Target, an RNA-binding protein from Candidatus Argoarchaeum ethanivorans (possibly one domain of it): MCLSKVYFRENGMDKLVVEEATNITVDSDGAIEISSMFDENKSIHNYFIKEVDFIKSCTILGRKADI

Starting nanobody: QVQLVESGGGLVQAGDSLRLSCAASGRTSGVYAMAWFRQAPGKEREFVAAIILSSGRTYYADSVRGRFTISKDNAKNTVNLRMNSLKSEDTAIYYCAAFFDFVYSSGTALSDADYWGQGTQVTVSS

This is the structural model for those sequences.
């Protein structure tokens, strides 16, 4: 399993949230749960998976409030 | 566009219970989560508890887990904080906060609140 970077996309800019994510799960209530190798796990609410780039090993989350 | 008004603060004895309320008004349809923060004199504002309004999922700081309970009133945009077994270190100004989105990790909120209330003082004497 390749590690993935996770970013928030805000105002056209990507802000790093998780450097080495090992797992990303979307719960039934829409929460995005991220497990990390070296960081604390995160629960992310009112975001959605906007883009997954397998070449760059990154995932971009968008804010639902922005749409 | 969102106004938050806290109530229920006061002076109590250690071991007592107290209930805080936060009423949200204005354009509240975008508010996804509501939370309580607190700030004691000389300290930084710290996360206390949060509730996701759609799901009812709750999150707590480690220092209050098991003693405080956050809940929402389905009929109103009102969130309550029931504080049991109060200690002198719980003395602080308690602030209500509203979030369009919310990020939780390891006992704290990592996202910035979109709106804040004016605060209500809680003082716990020993």
């Amino acid at each position: 399993m390749c590690l993935s970077k996770v970013y928030f996309r805000e105002n056209g800019m990507d802000k790093l949230v998780v450097e080495e994510a090992t797992n990303i799960t979307v719960d039934s209530d829409g929460a995005i749960e991220i497990s990390s190798m070296f960081d604390e796990n995160k629960s992310i609410h009112n975001y959605f998976i906007k883009e997954v780039d397998f070449i760059k090993s990154c995932t971009i989350l968008g804010r639902k409030a922005d749409i | 566009q969102v106004q938050l008004v806290e109530s229920g603060g006061g002076l109590v004895q250690a071991g007592d219970s107290l209930r805080l309320s936060c009423a949200a008004s204005g354009r509240t349809s975008g508010v996804y989560a509501m939370a309580w923060f607190r700030q004691a004199p000389g300290k930084e504002r710290e996360f206390v508890a949060a509730i996701i309004l759609s799901s009812g999922r709750t999150y707590y700081a480690d220092s209050v887990r098991g003693r405080f309970t956050i809940s929402k009133d389905n009929a109103k945009n009102t969130v309550n904080l029931r504080m049991n077994s109060l200690k002198s270190e719980d003395t602080a100004i308690y602030y209500c906060a509203a979030f369009f989105d919310f990020v939780y990790s390891s006992g704290t909120a990592l996202s910035d609140a979109d709106y804040w209330g004016q605060g209500t003082q809680v003082t716990v004497s020993s």

The site centred on the target strand running from Lys42 to His45. The nanobody's CDR3 lay alongside it, making backbone hydrogen bonds, while all three CDRs gathered around target His45. An acidic target patch of Asp27, Asp29 and Glu33 faced CDR2, and target Arg63 offered CDR3 a positive charge.

All structures and binding outcomes here were computed, not measured. Numbering runs sequentially along each chain rather than by an antibody scheme. Every substitution was in the nanobody, and each mutant was compared with the parent, the best design at that point.

The first mutant combined p.Phe102Tyr and p.Asp114Gln in CDR3. Phe102 had packed against target His45 and paired with its backbone, while Asp114 only grazed target Arg63. Predicted binding was greatly reduced. The model could not place the mutant confidently. The added hydroxyl may have been hard to accommodate, but neither substitution was tested alone.

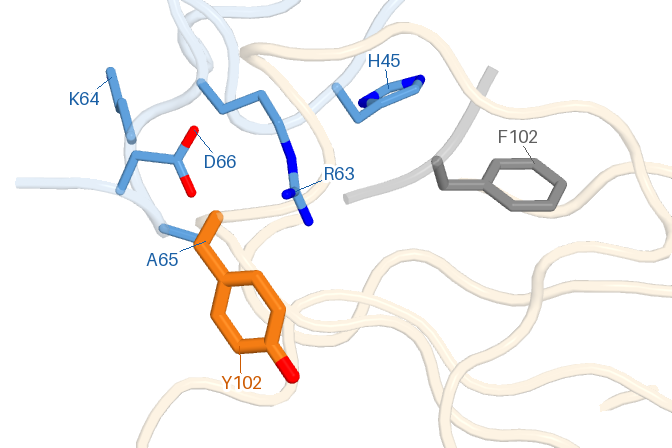
p.Phe102Tyr overlaid on the parent's pose, with the old side chain gray, the new one orange and target residues, including His45 and Arg63, blue. The close-ups each come from a single predicted structure, whose polar contacts are dashed; the text counts only contacts that most of the models share.

Next came p.Tyr32Ser in CDR1 and p.Asp101Val in CDR3. Tyr32 had rested on target His45 and Asn46; Asp101 had touched target Tyr47 and formed a salt bridge with Arg63. The mutant came out behind in the prediction. Ser32 reached only Asn46, and Val101 touched Tyr47 and Arg63 without pairing charges. Either loss could have outweighed a new hydrogen bond from binder Ser106 to target Glu40.

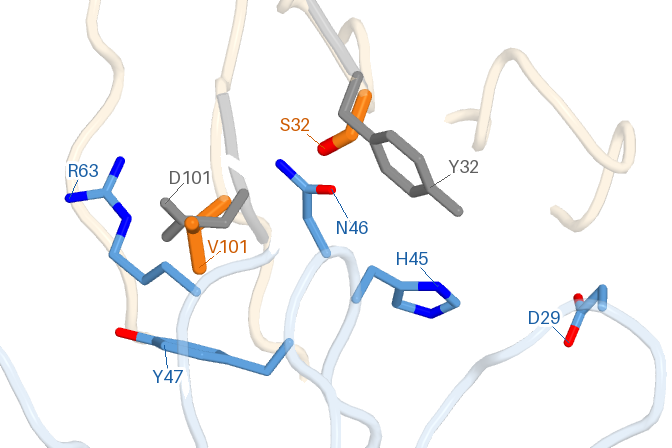
p.Tyr32Ser and p.Asp101Val with target His45, Asn46, Tyr47 and Arg63.

The substitution p.Ser106Gly removed a CDR3 side chain that lay against target Glu40. Predicted binding improved, and this mutant became the parent. Gly106 merely brushed target Glu40 and Asn41, so added contact did not explain the gain. Glycine allows backbone angles that other residues resist, which may have eased the loop's fit.

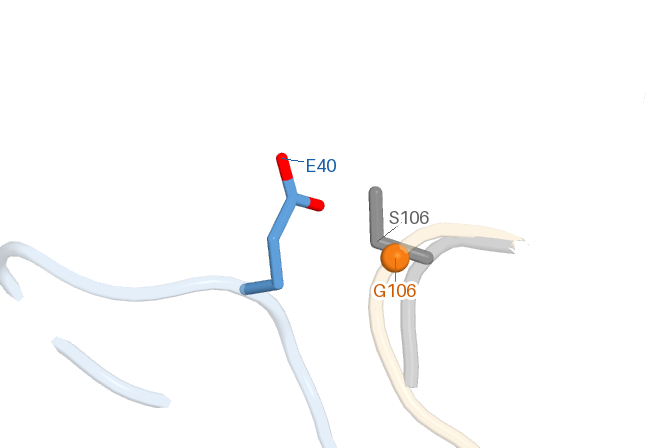
p.Ser106Gly beside target Glu40.

The following mutant paired p.Ser105Val with the reversion p.Gly106Ser. Ser105 had hydrogen-bonded to the backbone of target Asn41 and leaned on Lys42, while Gly106 skimmed Glu40 and Asn41. The predicted loss was large, and no reliable pose emerged. Only Val105 distinguished this sequence from the starting design, which implicated the valine. Its branched side chain probably fitted poorly and could not replace the hydroxyl's bond.

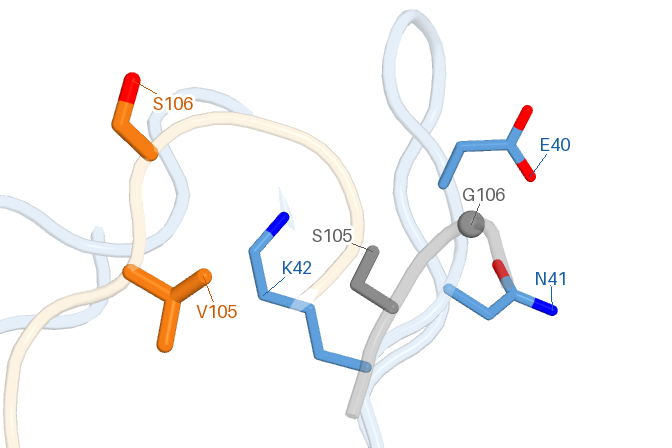
p.Ser105Val and p.Gly106Ser overlaid on the parent's pose near target Glu40, Asn41 and Lys42.

With p.Tyr32Glu and p.Arg57Asn, two neighbours of target His45 changed together. Arg57, in CDR2, had also formed salt bridges with target Asp27, Asp29 and Glu33. By the model, the mutant was far less likely to bind. Glu32 retained the tyrosine's contacts, but Asn57 hardly reached the aspartates, and binder Asp101 gained a hydrogen bond to target Asn46. Removing a positive charge and adding a negative one probably suited this acidic surface poorly.

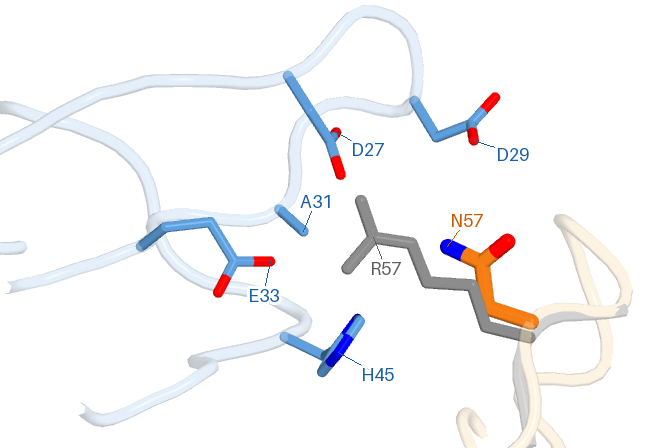
p.Arg57Asn with target Asp27, Asp29, Glu33 and His45.

Another mutant carried p.Asp101Ser and p.Asp112Pro. Asp101 had paired with target Arg63, whereas Asp112, later in CDR3, had no stable target contact. It came out far behind in the prediction. Ser101 still touched target Tyr47 but lost the salt bridge. That was a plausible cause, although proline could also have distorted the loop.

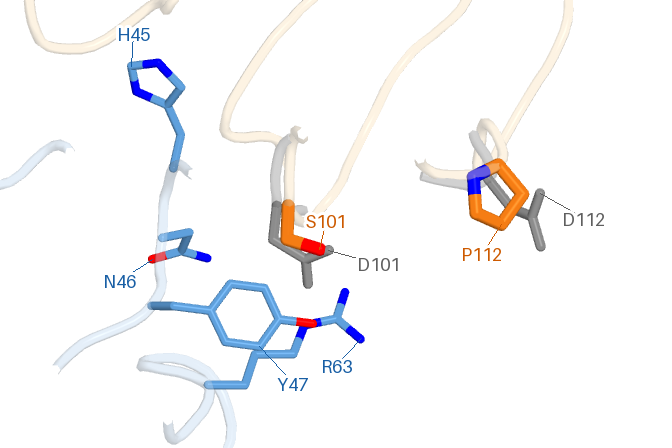
p.Asp101Ser and p.Asp112Pro, with target Tyr47 and Arg63.

On its own, p.Arg57Tyr put an aromatic ring in place of the arginine that spanned the target's acidic patch. A large predicted loss followed. Tyr57 hydrogen-bonded to target Asp29, but the salt bridges and the packing on His45 were gone. A neutral hydrogen-bond donor apparently could not replace a long, charged side chain among clustered carboxylates.

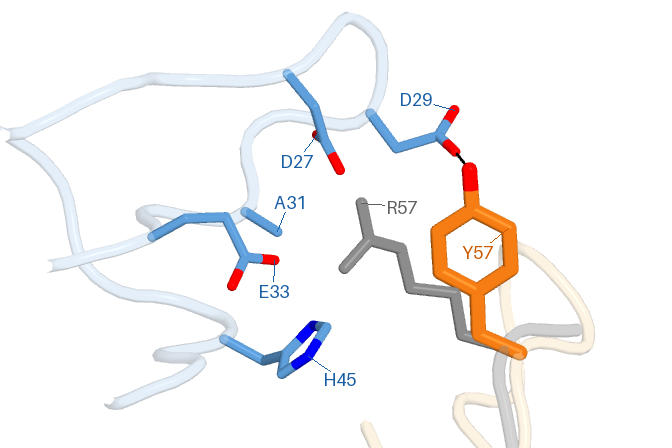
p.Arg57Tyr facing target Asp27, Asp29, Glu33 and His45.

The next pair was p.Ser54Arg and p.Phe100Val. Ser54, in CDR2, had no lasting target contact, and Phe100, in CDR3, used its backbone to hydrogen-bond with target Asn46. The mutant came out ahead in the prediction, and both substitutions were carried forward. Val100 kept that bond and Arg54 found no steady partner, leaving the gain unexplained by contacts. Longer-range attraction to the acidic patch or a better-seated CDR3 might have contributed.

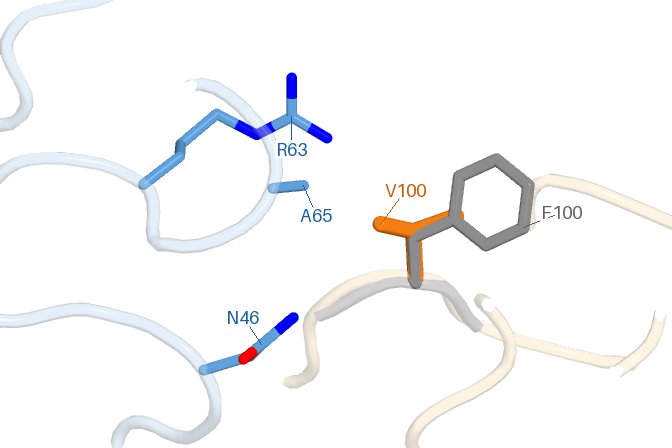
p.Phe100Val near target Asn46, Arg63 and Ala65.

In CDR2, p.Tyr59Thr shortened a residue that packed against target Ser43 and His45 and hydrogen-bonded to the histidine. Predicted binding fell sharply. No dependable complex was modelled. Threonine retained a hydroxyl, but presumably lacked the reach and flat surface that tyrosine had supplied.

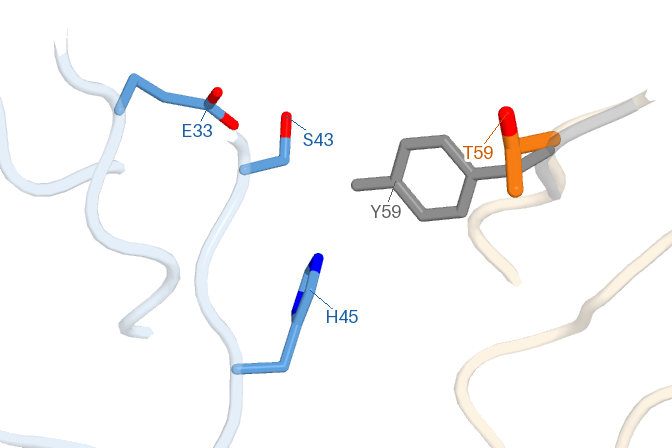
p.Tyr59Thr overlaid on the parent's pose beside target Glu33, Ser43 and His45.

Back in CDR3, p.Tyr104Ser accompanied p.Gly106Ala. Tyr104 had paired backbone to backbone with target Ser43, and Gly106 had lightly touched Glu40 and Asn41. The model rated this mutant much less likely to bind and left its placement uncertain. Serine could in principle make the same backbone bond, so the ring may have steadied the loop, or alanine may have restricted it.

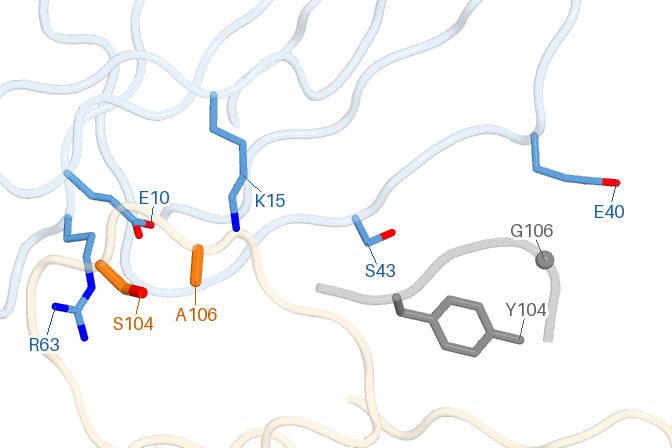
p.Tyr104Ser and p.Gly106Ala overlaid on the parent's pose, with target Glu10, Lys15, Glu40 and Ser43.

The substitutions p.Phe102Leu and p.Tyr104His altered the residues whose backbones paired with target His45 and Ser43, respectively. The result was a large predicted loss, without a trustworthy pose. The original rings may have helped hold CDR3 against the strand, though their separate roles remained unresolved.

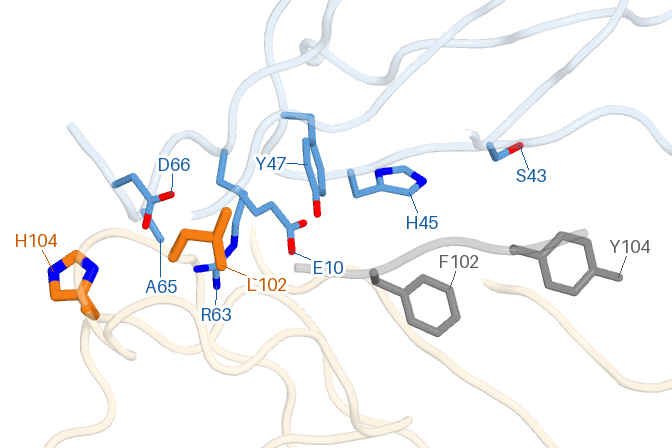
p.Phe102Leu and p.Tyr104His overlaid on the parent's pose near target Ser43, His45 and Tyr47.

Together, p.Arg57Gln and p.Asp101Gly neutralised the binder's partners for the target's acidic patch and Arg63. Predicted binding was heavily reduced. No confident arrangement was available to inspect, but neither replacement could form a salt bridge, and glycine may also have loosened CDR3.

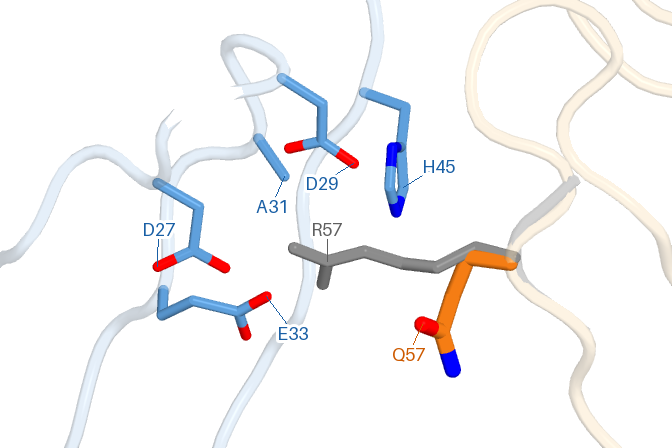
p.Arg57Gln overlaid on the parent's pose facing target Asp27, Asp29 and Glu33.

A further mutant joined p.Phe99Leu to p.Asp101Ser. Phe99 had made no persistent target contact, while Asp101 engaged target Tyr47 and Arg63. This design fell far behind in the prediction. Leu99 stayed off the target, Ser101 kept only Tyr47, and binder Ser55 lost a hydrogen bond to target Asp29. Ser101 had now fared badly with different companions, suggesting that the missing salt bridge mattered, without isolating it.

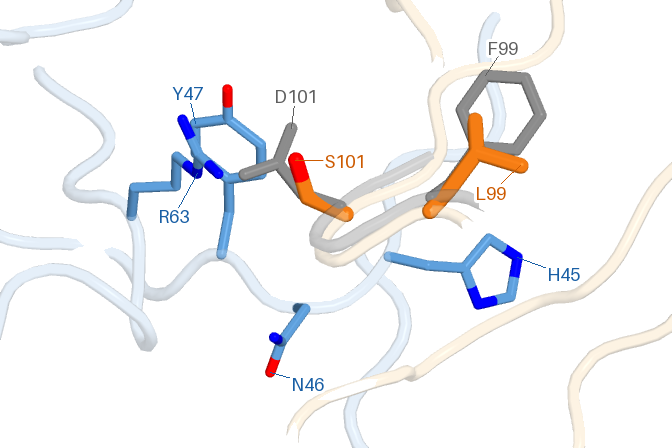
p.Phe99Leu and p.Asp101Ser with target Asn46, Tyr47 and Arg63.

Then came p.Tyr32Lys and p.Leu110Phe. Tyr32 had covered target His45 and Asn46, and Leu110, in CDR3, lay against target Lys42. The predicted loss was large. Lys32 only grazed target Asn46 and Asp66, while Phe110 stayed on Lys42. Binder Asp101 gained a hydrogen bond to Asn46, but binder Val103 lost contact with target Phe8. Uncovering His45 or shifting CDR3 with a bulkier residue could each have been responsible.

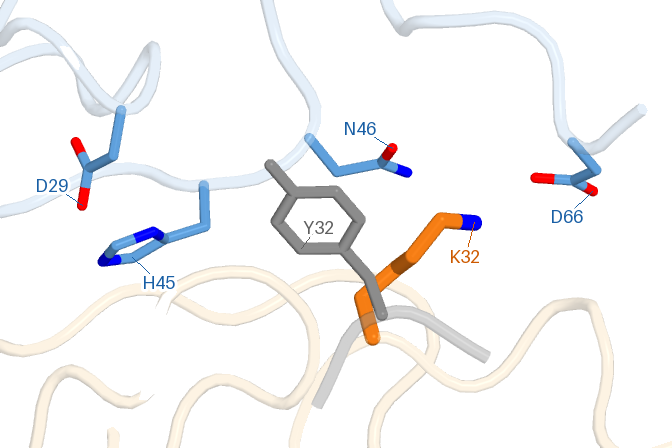
p.Tyr32Lys near target His45, Asn46 and Asp66.

The pair p.Tyr32Leu and p.Arg57Phe placed hydrophobic residues at positions touching target His45, the latter also facing the acidic patch. Binding became far less likely, by the model. Leu32 preserved the tyrosine's contacts, but Phe57 scarcely met target Asp27 and Asp29. Binder Asp101 gained contacts with target Asn46 and Arg63, while binder Ser55 lost its bond to Asp29 and binder Val103 left target Phe8. As with the other Arg57 replacements, lost charge pairing seemed the likeliest cause.

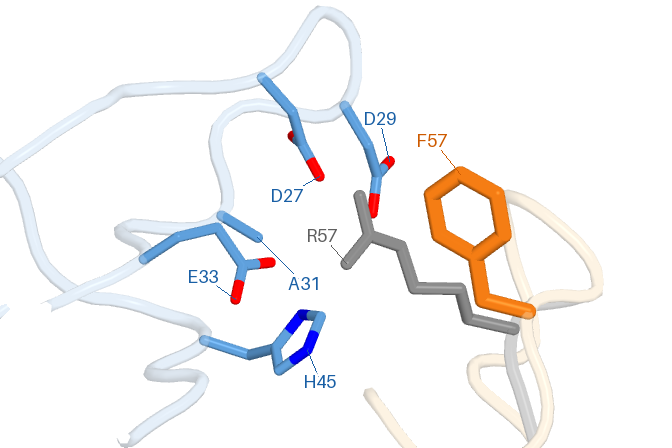
p.Arg57Phe with target Asp27, Asp29, Glu33 and His45.

The substitutions p.Gly30Ser in CDR1 and p.Ser111Asn in CDR3 changed residues with no steady hold on the target. They gave a predicted gain, and both entered the parent. Neither new residue made a stable contact, so the interface offered no explanation; an effect on loop shape was possible.

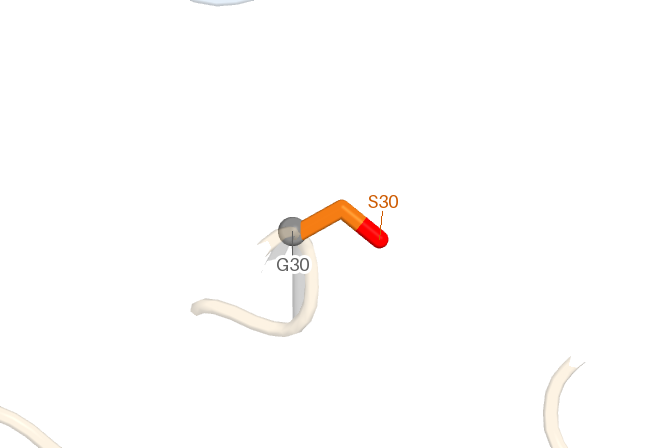
p.Gly30Ser, with no target residue close enough to draw.

In the next mutant, p.Phe102Tyr came with p.Leu110Glu. Phe102 had lain against target His45, and Leu110 against target Lys42. Predicted binding dropped steeply, and the model found no convincing pose. Glutamate might have paired with the lysine, but nothing showed that it did. Both mutants containing Tyr102 had lost a reliable pose, casting suspicion on the hydroxyl without proving it responsible.

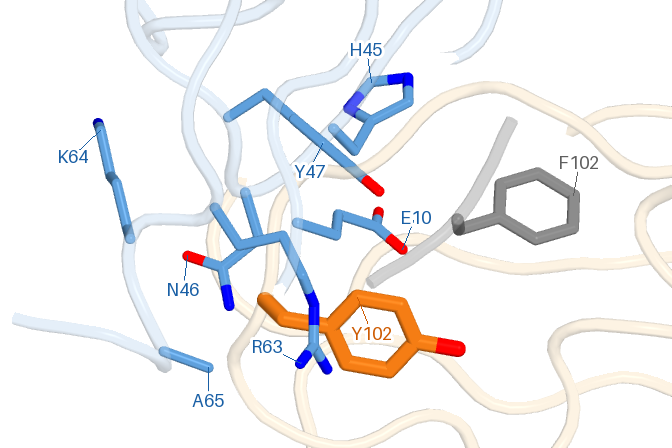
p.Phe102Tyr overlaid on the parent's pose near target His45, Tyr47 and Arg63.

The single substitution p.Val100Leu lengthened a residue whose backbone bonded to target Asn46. The mutant came out behind in the prediction. That bond survived, so the contacts did not account for the loss. Valine's smaller size or its preference for an extended backbone may have suited this position better.

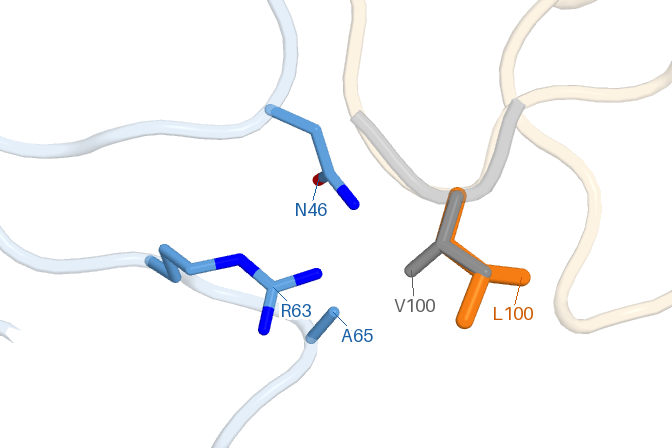
p.Val100Leu beside target Asn46, Arg63 and Ala65.

With p.Asp101Phe, a ring replaced the carboxylate that sat by target Tyr47 and paired with Arg63. Predicted binding was reduced. Phe101 spread across target Asn46, Tyr47, Arg63 and Ala65, yet the broader packing apparently did not repay the lost salt bridge. Mutants with valine or phenylalanine here lost less than those with serine or glycine, hinting at partial compensation, although their parents and accompanying substitutions differed.

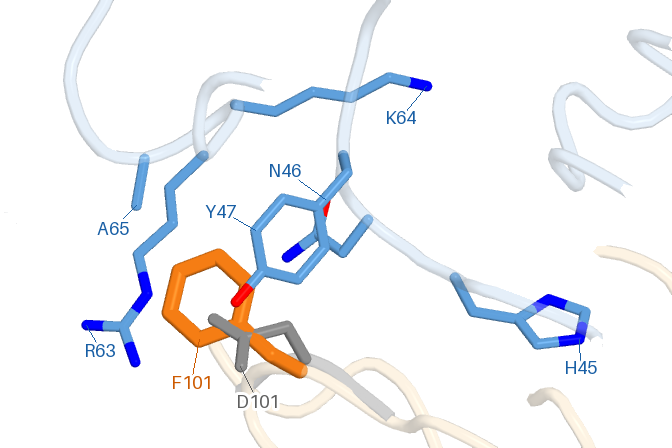
p.Asp101Phe with target Asn46, Tyr47, Arg63 and Ala65.

The best design carried p.Gly30Ser, p.Ser54Arg, p.Phe100Val, p.Ser106Gly and p.Ser111Asn. It came out far ahead of the starting nanobody in the prediction, with a confidently modelled interface.

Final sequence: QVQLVESGGGLVQAGDSLRLSCAASGRTSSVYAMAWFRQAPGKEREFVAAIILRSGRTYYADSVRGRFTISKDNAKNTVNLRMNSLKSEDTAIYYCAAFVDFVYSGGTALNDADYWGQGTQVTVSS

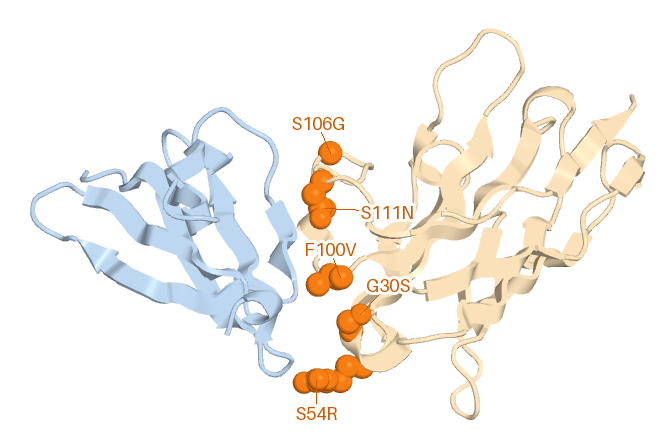
The final complex, with the target pale blue, the binder pale orange and side chains that differ from the start as orange spheres.

Overall, the predictions favored a binder that matched the charges on either side of the target strand: Arg57 against target Asp27, Asp29 and Glu33, and Asp101 against target Arg63. Around target His45 they favored the binder's aromatic Tyr32, Tyr59 and Phe102, with the clearest evidence for Tyr59. Along the strand, the backbones of binder Val100, Phe102 and Tyr104 supplied hydrogen bonds, joined by the small, polar Ser105. Binder Ile52, Val103 and Leu110 added hydrophobic packing, though none was varied alone.

The predictions disfavored neutralising binder position 57 or 101, shortening Tyr59, and placing valine at 105 or leucine at 100. Replacing Tyr32, Phe102 or Tyr104 also fared poorly, always in paired substitutions. The predicted gains left the central contacts intact and came from changes around them: glycine at 106, Arg54 together with Val100, and Ser30 together with Asn111.